# Side-chain recognition at a minibinder interface with an Hsp20 protein

The target was the Hsp20/alpha crystallin family protein from Alicyclobacillus herbarius.

Target sequence: MSRAAGPGIPGMWNPFGENVGASPQTTGYPPVDVYETKHEVIVIFELPGLHRAGDVRLAVYPDRLEVRGEIVRRYDGLSGREPVISERRIGSFERVVLLPSRVRKQHARAHYRQGLLEVRLIKEGKTGETDANVIDVDFL

Starting binder sequence: GKVLETYTEDGLLYLTIEDEDGDIVIYIGPPISPEDKDYYYEDEDYYYEYKEFTDENGNEYSIPALVYYEIN

The two are predicted to dock like this:
């Protein structure tokens, strides 16, 4: 089964496809859902395997949330054995999440439970202002 | 909760704590005095609640958190 970019172009010359997995340290990881309520922007990252405080760091900006860290193999008791199959996302990660509304940089909180990092960010100004959601973003 | 780690990003203090259930929680923002109210105002939708934390070096932090009123 090949992933063809255009119609009628078979990928059979390369049955494994060209590097279809982007670097696990960058684009698209960790997976994220973003919700918006009257007072908050809620950002939920899927980040299984965090074990200690230093494994993840957040940076809150008015228009974006940055997450970075490292997923470390916890099964070190396997005496340095290499896995026979290694499909888990292991190693460093970094993602920038553009926010649908501007948020305060302070008084946010995050809670890690059951592999999900839930970040609650407090909207700036009056709740429900839609003009704050229309931003010409040139950060980066 | 017990402070496990702190770090600074863009001039803001981030406190990583372990809560009563053993979950990792991160509070974001420097401790501030209640006298700095014009930066953190209250209205009919919310008020500030201060949470106290102590790290392993004995440093104490008081961090304001918004609490939203429930709709009846």
């Amino acid at each position: 089964m090949s992933r063809a970019a255009g119609p009628g172009i078979p990928g059979m010359w390369n049955p494994f496809g060209e590097n279809v997995g982007a670097s696990p340290q960058t684009t698209g990881y960790p997976p994220v859902d973003v919700y918006e309520t009257k007072h908050e922007v809620i950002v939920i990252f899927e980040l299984p395997g965090l074990h200690r405080a230093g494994d993840v760091r957040l940076a809150v900006y008015p228009d974006r949330l940055e997450v970075r860290g490292e997923i470390v193999r916890r099964y070190d008791g396997l005496s340095g054995r290499e896995p026979v199959i290694s499909e888990r996302r292991i190693g460093s990660f970094e993602r920038v999440v553009l926010l649908p509304s501007r948020v305060r940089k302070q008084h946010a909180r995050a809670h890690y439970r059951q592999g999900l990092l839930e970040v609650r960010l407090i909207k700036e100004g009056k709740t429900g202002e839609t003009d704050a959601n229309v931003i010409d973003v040139d950060f980066l | 909760g017990k402070v496990l780690e702190t770090y600074t990003e863009d001039g803001l203090l981030y406190l990583t704590i372990e809560d009563e259930d053993g979950d990792i929680v991160i509070y974001i923002g420097p401790p501030i005095s209640p006298e700095d109210k014009d930066y953190y105002y209250e209205d009919e939708d919310y008020y500030y609640e201060y949470k106290e934390f102590t790290d392993e070096n004995g440093n104490e932090y008081s961090i304001p958190a918004l609490v939203y009123y429930e709709i009846n």

Every structure and every effect on binding described here came from computation rather than experiment.

## The binder's sheet and neighbouring loops

Following Y68F in trial 1, the complex showed improved predicted binding. Tyr68, in a binder loop, had rested against the target's His39 and Glu40. Phenylalanine kept both contacts and added the target's Ile122, suggesting that a ring without a hydroxyl suited this nonpolar neighbour. The variant became the current lead.

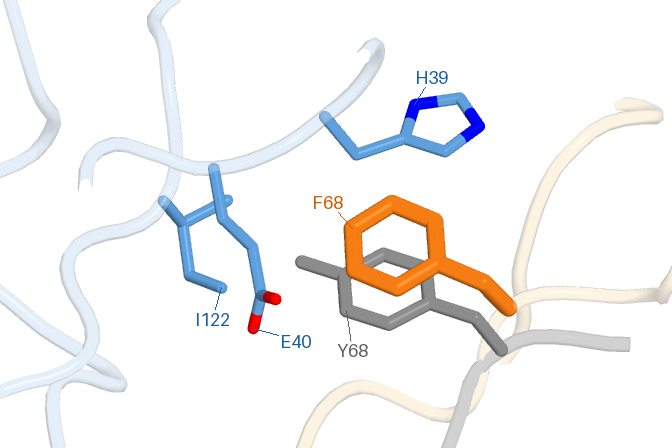
Y68F beside target His39, Glu40 and Ile122, with the old side chain gray, the new one orange and target residues blue. Throughout, dashed lines are the polar contacts of just the one model drawn; the text goes by what most predictions agree on, which may be fewer bonds.

As far as predicted binding went, the V25I, Y40E and L66S substitutions of trial 2 were strongly detrimental. Binder Val25 had lain against the target's His111, Tyr40 against His107, and Leu66 against His107 and Ile122. The variant could not be placed reliably. Stripping nonpolar surface from around target His107 may have contributed, but no substitution was isolated.

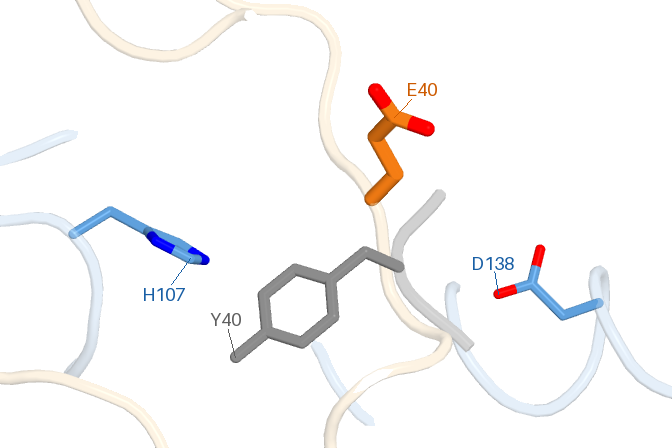
Y40E near target His107 and Asp138, with the variant laid onto the earlier pose.

Judged against the current lead, Y14R, Y27S and Y46N in trial 3 conferred greatly diminished predicted binding. Binder Tyr14 had covered target residues Leu58 to Val60, Tyr27 had leaned on the target's Arg109, and Tyr46 had hydrogen-bonded to its Arg104. With these rings replaced together, the model found no dependable arrangement.

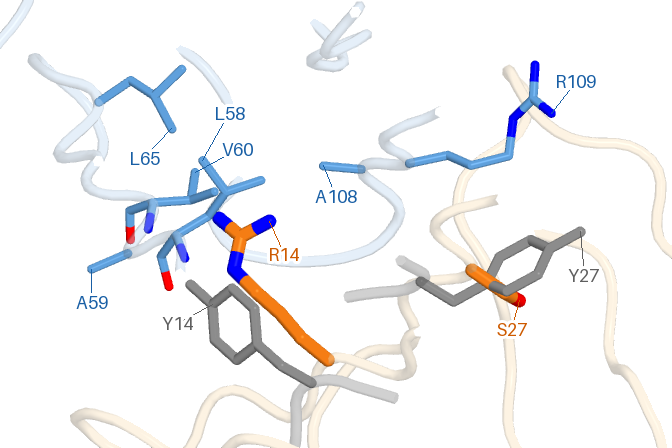
Y14R and Y27S near target Leu58, Val60 and Arg109, with the variant laid onto the earlier pose.

In trial 4, I28L, P64L and F68K sharply lowered predicted binding. Ile28, on binder strand 3, had formed backbone hydrogen bonds with the target's His107 and Ala108 while its side chain met Ala108. Binder Pro64 had also engaged target His107, and Phe68 had reached target Ile122. The new binding geometry was uncertain, leaving the cause unresolved.

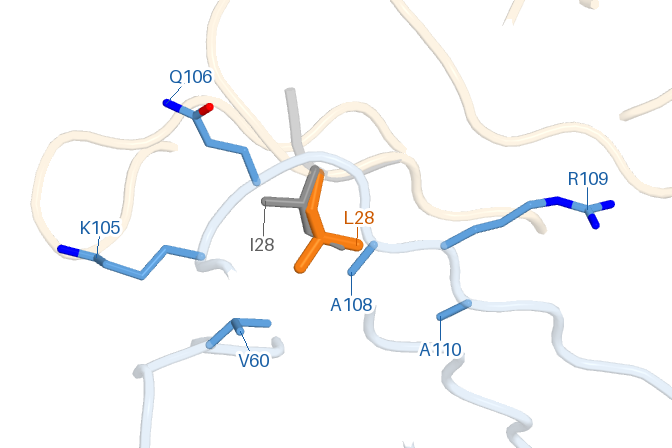
I28L among target Val60, Lys105, Ala108 and Ala110.

## The edge pairing with target residues 107 to 112

Following I26L in trial 5, the complex showed impaired predicted binding. Leucine preserved this strand 3 position's backbone bond to target Ala110 and added side-chain contact with target Leu58 and Ala110. However, the binder shifted, and its Ile24 lost the target's Arg52. Isoleucine, which branches next to the backbone and favors strands, may have held the edge in better alignment.

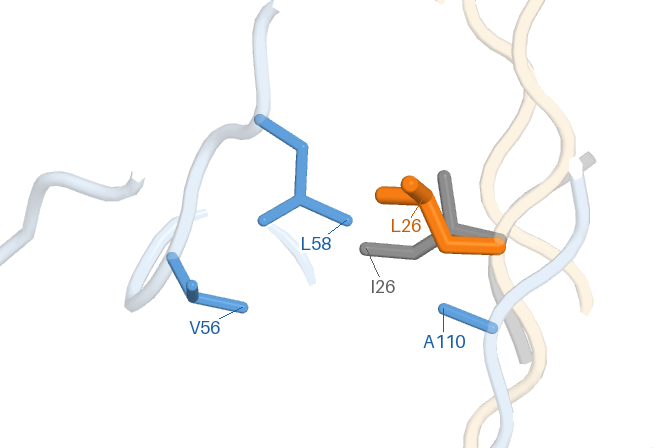
I26L beside target Val56, Leu58 and Ala110.

For predicted binding, D23Y in trial 6 was highly detrimental. Asp23, on the same binder strand, had hydrogen-bonded to the target's His111 and nestled against its Arg113. Tyrosine left no trustworthy model of the complex. A short, negatively charged side chain probably suited this basic patch better than a bulky neutral ring.

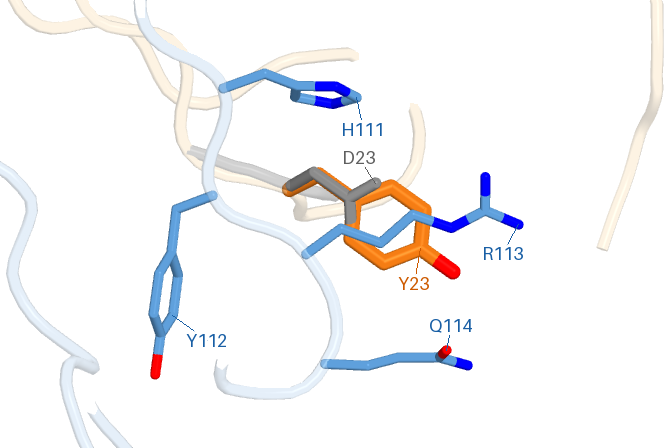
D23Y near target His111, Tyr112 and Arg113.

Compared with the current lead, I24Y, Y39H and P64L in trial 7 conferred weaker predicted binding. Binder Tyr24 retained the target's Arg52, added ring contact with its Tyr112 and hydrogen-bonded to its His51 backbone. Meanwhile binder His39 made no stable contact, Leu64 kept only a backbone bond to target His107, and binder Glu9, Asp10 and Tyr27 lost contacts. The local gains apparently did not offset the scattered losses.

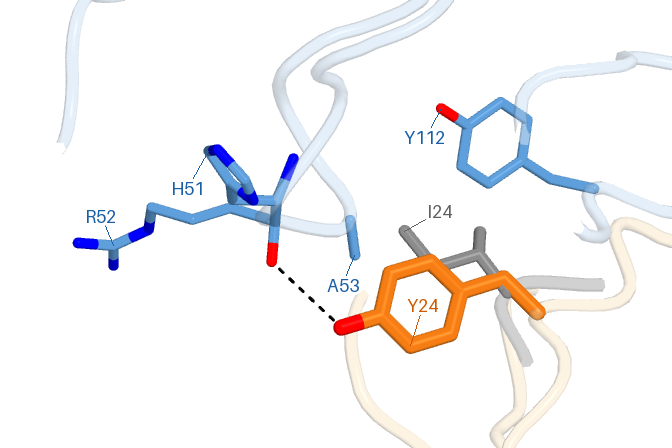
I24Y beside target His51, Arg52 and Tyr112.

In trial 8, I24L, P30N and A65I raised predicted binding. Binder Leu24 kept the contact with target Arg52 and the backbone bond to target Tyr112. Binder Asn30 only grazed the target's Gln106, as proline had, while Ile65 on strand 5 began to brush its Arg109. The binder resettled, bringing its Ile26 against target Ala110 and parting its Asp10 from target Tyr61. All three substitutions were carried forward, their individual contributions unknown.

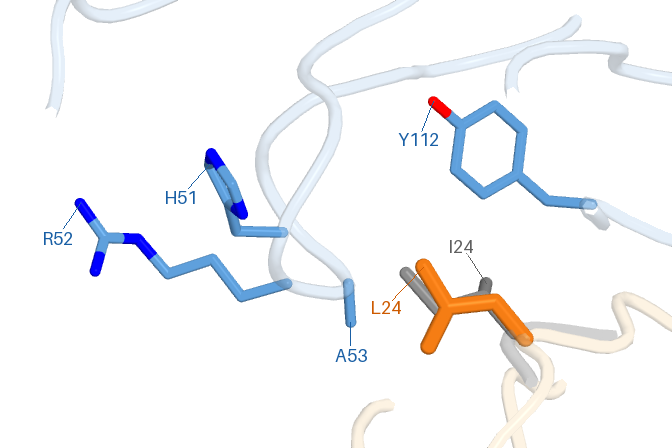
I24L beside target Arg52, Ala53 and Tyr112.

## The flanks of the binder's sheet

Following E52T, L66K and F68Y in trial 9, predicted binding was essentially unchanged. Binder position 52 stayed clear of the target. Binder Lys66 reached target His107, which leucine had not steadily done in the current lead, and Tyr68 met target Ile122 as well as His39. Phenylalanine was therefore not uniquely able to reach Ile122. The substitutions were not kept.

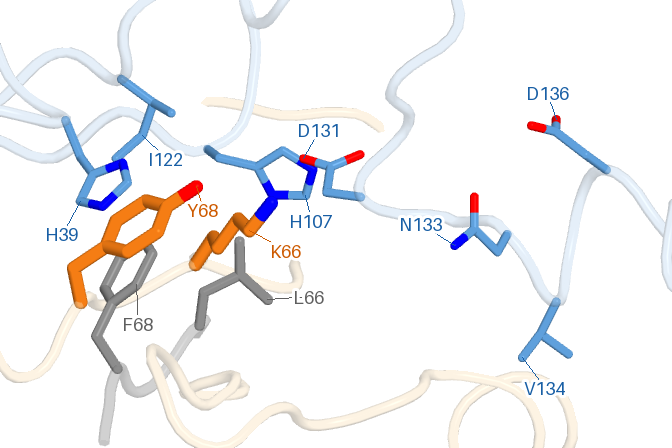
L66K and F68Y near target His39, His107 and Ile122.

In terms of predicted binding, E5Q, E9D and D21N in trial 10 were neutral. On binder strand 1, Gln5 traded a salt bridge with target Arg57 for a hydrogen bond to the target's Gly54 backbone, and the shorter Asp9 only skimmed target Ala59. In a binder loop, Asn21 gave up a salt bridge with target Arg113. These charge pairs seemed dispensable, perhaps because water competes for exposed charges. The current lead stood.

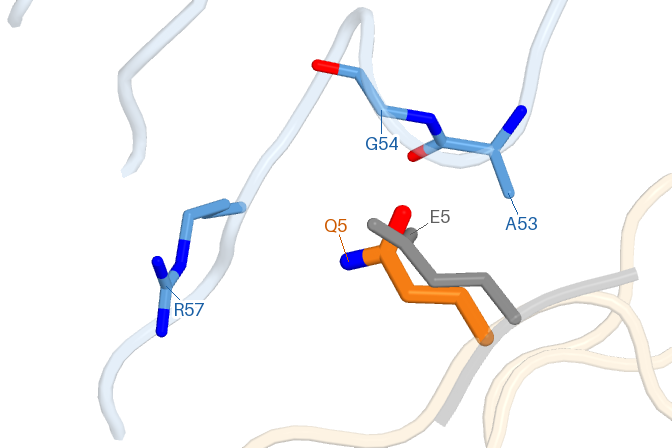
E5Q beside target Ala53, Gly54 and Arg57.

## Side chains along the strand pairing

Judged against the current lead, Y14V, I28W and E70S in trial 11 conferred diminished predicted binding. Binder Trp28 kept its backbone bonds and spread across the target's Leu58, Lys105 and Ala108 to Ala110. Binder Val14 and Ser70 had no lasting contacts, and Glu5 slipped off target Ala53 as the binder moved. The large indole may have displaced the sheet, although it was not tested alone.

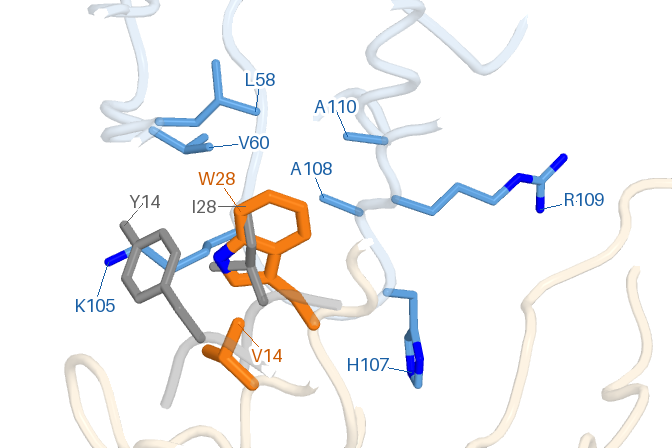
I28W and Y14V near target Leu58, Val60, Lys105 and Ala108.

In trial 12, L24G greatly lowered predicted binding. The binder's backbone bond to target Tyr112 survived, but the contact with target Arg52 vanished with the side chain. Glycine also makes a strand more flexible, so lost packing and lost rigidity were both plausible causes.

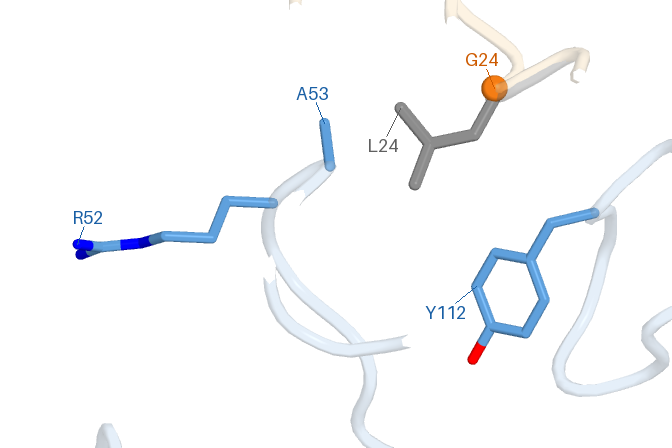
L24G beside target Arg52, Ala53 and Tyr112.

Following Y27M, I28K and D45E in trial 13, the complex showed severely impaired predicted binding, and its structure was uncertain. Binder Tyr27 had lain along target Arg109 and Ile28 against target Ala108, whereas Asp45 had scarcely reached target His39. Lysine placed a positive charge near a small nonpolar residue and the target's own Lys105, a possible but unisolated liability.

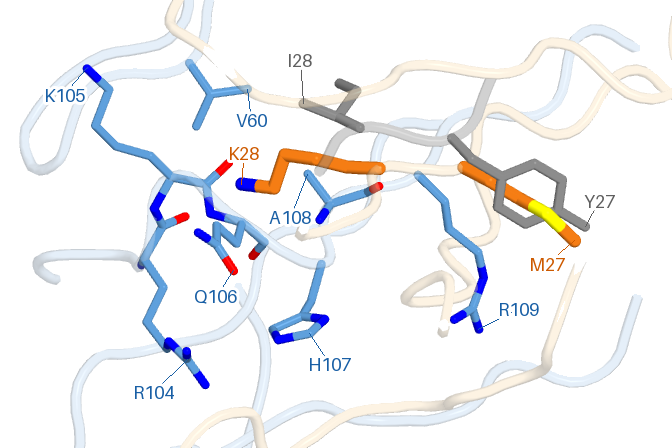
I28K and Y27M near target Val60, Lys105, Ala108 and Arg109, with the variant laid onto the earlier pose.

## Strand 2 and the binder's periphery

As far as predicted binding went, Y14H in trial 14 was beneficial. Tyr14, on binder strand 2, had pressed against target Leu58 and hydrogen-bonded to the target's Val60 backbone. Histidine merely brushed Leu58, and binder Leu12 lost target Gln106 as the complex adjusted. The contacts did not explain the gain. His14 joined the current lead.

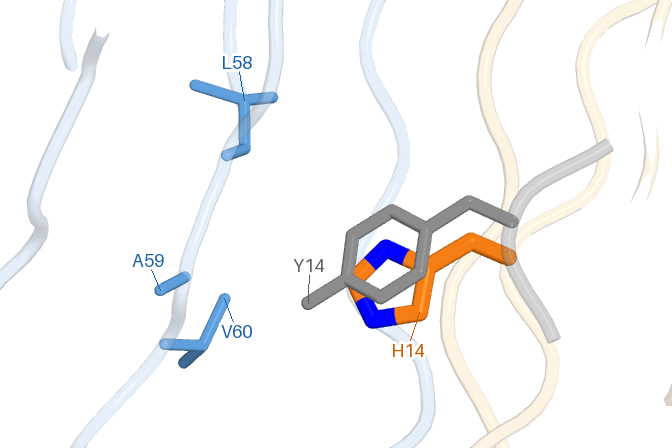
Y14H beside target Leu58, Ala59 and Val60.

Relative to the current lead, I17V in trial 15 conferred no appreciable change in predicted binding. Neither side chain at this strand 2 position engaged the target. A shift brought binder Tyr61 against target Leu140 without evident benefit, and Ile17 was retained.

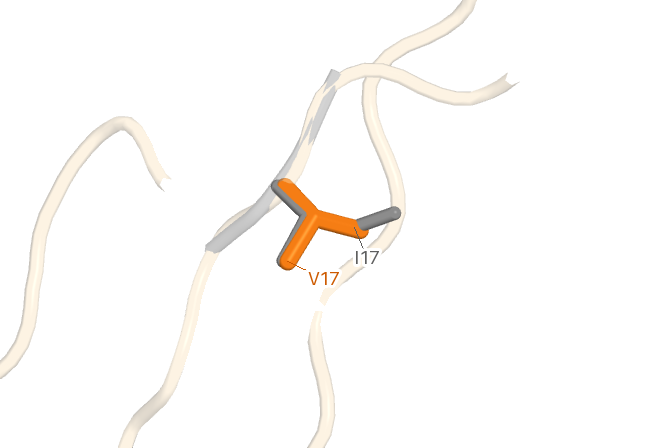
I17V, with no target residue close enough to be drawn.

In trial 16, E42D kept predicted binding steady. This binder loop position lay away from the target, and shortening the side chain preserved its charge. Glu42 remained.

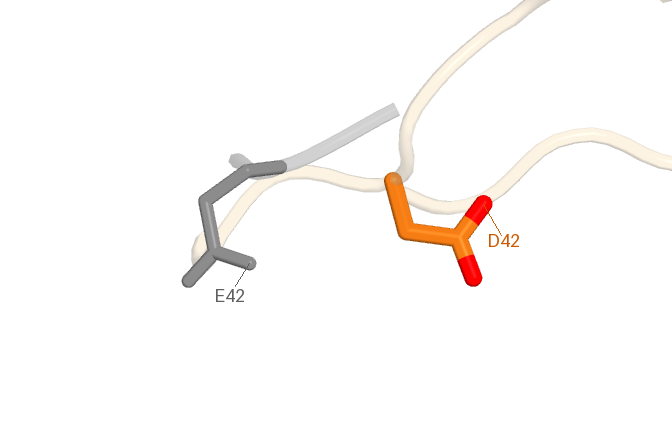
E42D, with the old binder laid onto the new pose and no target residue close enough to be drawn.

## Around target Ala108 and the C-terminal tail

Following I28T in trial 17, predicted binding was greatly impaired. Binder Thr28 kept the backbone bonds to target His107 and Ala108 and still touched Ala108. The binder shifted, gaining contacts with the target's Glu40, Thr127 and Gly128. Threonine branches like isoleucine but is smaller and polar, so it probably filled the space beside Ala108 less well and paid a penalty for burying its hydroxyl.

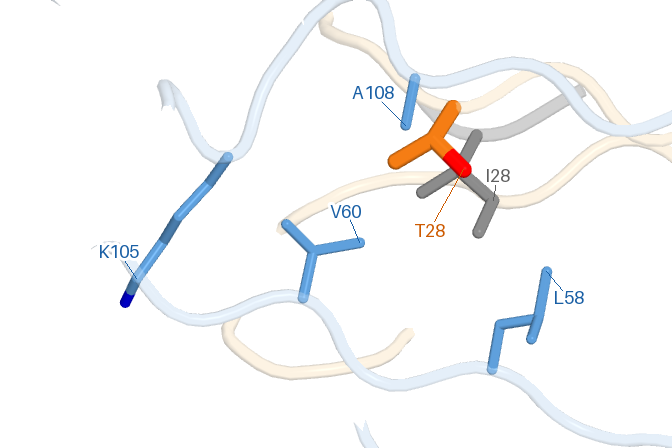
I28T among target Leu58, Val60, Lys105 and Ala108.

For predicted binding, D38E, Y41E and Y50W in trial 18 were beneficial. Glu38 in the binder's helix and Trp50 on its strand 4 made no steady target contact, nor had their predecessors. Binder Glu41 just reached Ile135 in the target's tail. The binder repositioned, but direct contacts offered little explanation. All three substitutions entered the current lead.

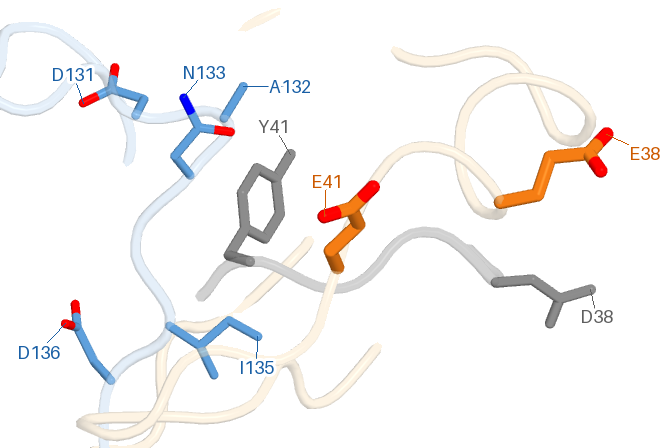
Y41E and D38E near target Asp131, Asn133, Ile135 and Asp136.

Judged against the current lead, E18Q, N30P and L66P in trial 19 conferred reduced predicted binding. Binder position 18 stayed out of contact, while Pro30 met target Gln106 and His107. Binder Pro66 kept target Ile122 but exchanged His107 for Arg109. Elsewhere, binder Tyr27 moved from target Arg109 to His107, Ile28 lost its packing with target Ala108, and Phe68 left target Ile122. Proline lacks a backbone NH and may have distorted strand 5, though its effect was not isolated.

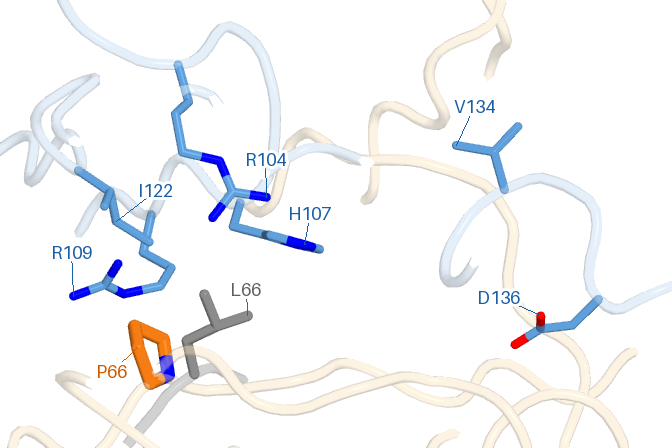
L66P near target His107, Arg109 and Ile122.

## The interface as a whole

The best design came from trial 18. It carried Y14H, I24L, P30N, D38E, Y41E, Y50W, A65I and Y68F, and its confidently modelled complex had far better predicted binding than the start.

Final binder sequence: GKVLETYTEDGLLHLTIEDEDGDLVIYIGNPISPEDKEYYEEDEDYYYEWKEFTDENGNEYSIPILVFYEIN

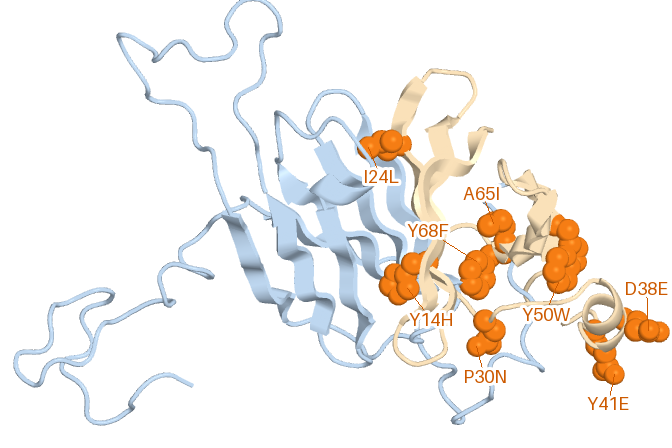
The whole final complex, with the target pale blue, the binder pale orange and side chains that differ from the start as orange spheres.

The predictions favored a binder whose strand 3 paired, backbone to backbone, with the target's His107, Ala108, Ala110 and Tyr112. Side chains mattered even when that pairing survived. The preferred binder residues were a small acid at 23 facing target His111 and Arg113, an aliphatic side chain such as leucine at 24 against target Arg52, and isoleucine at both 26 and 28. Binder Val25 and Tyr27 covered target His111 and Arg109, although neither was varied alone.

On the flanks, the models favored a ring at binder position 68 near target His39 and Ile122, with phenylalanine ahead in the isolated comparison, and histidine over tyrosine at 14. Binder Pro64, Ile65 and Leu66 supplied nonpolar contact around target His107, Arg109 and Ile122. Peripheral salt bridges and conservative changes away from the target seemed to matter little.

The predictions argued most clearly against tyrosine at binder position 23, glycine at 24, leucine at 26 and threonine at 28, and every variant that replaced Ile28 fared worse. Extra contacts alone were a poor guide, since several substitutions added them while shifting the binder and weakening predicted binding.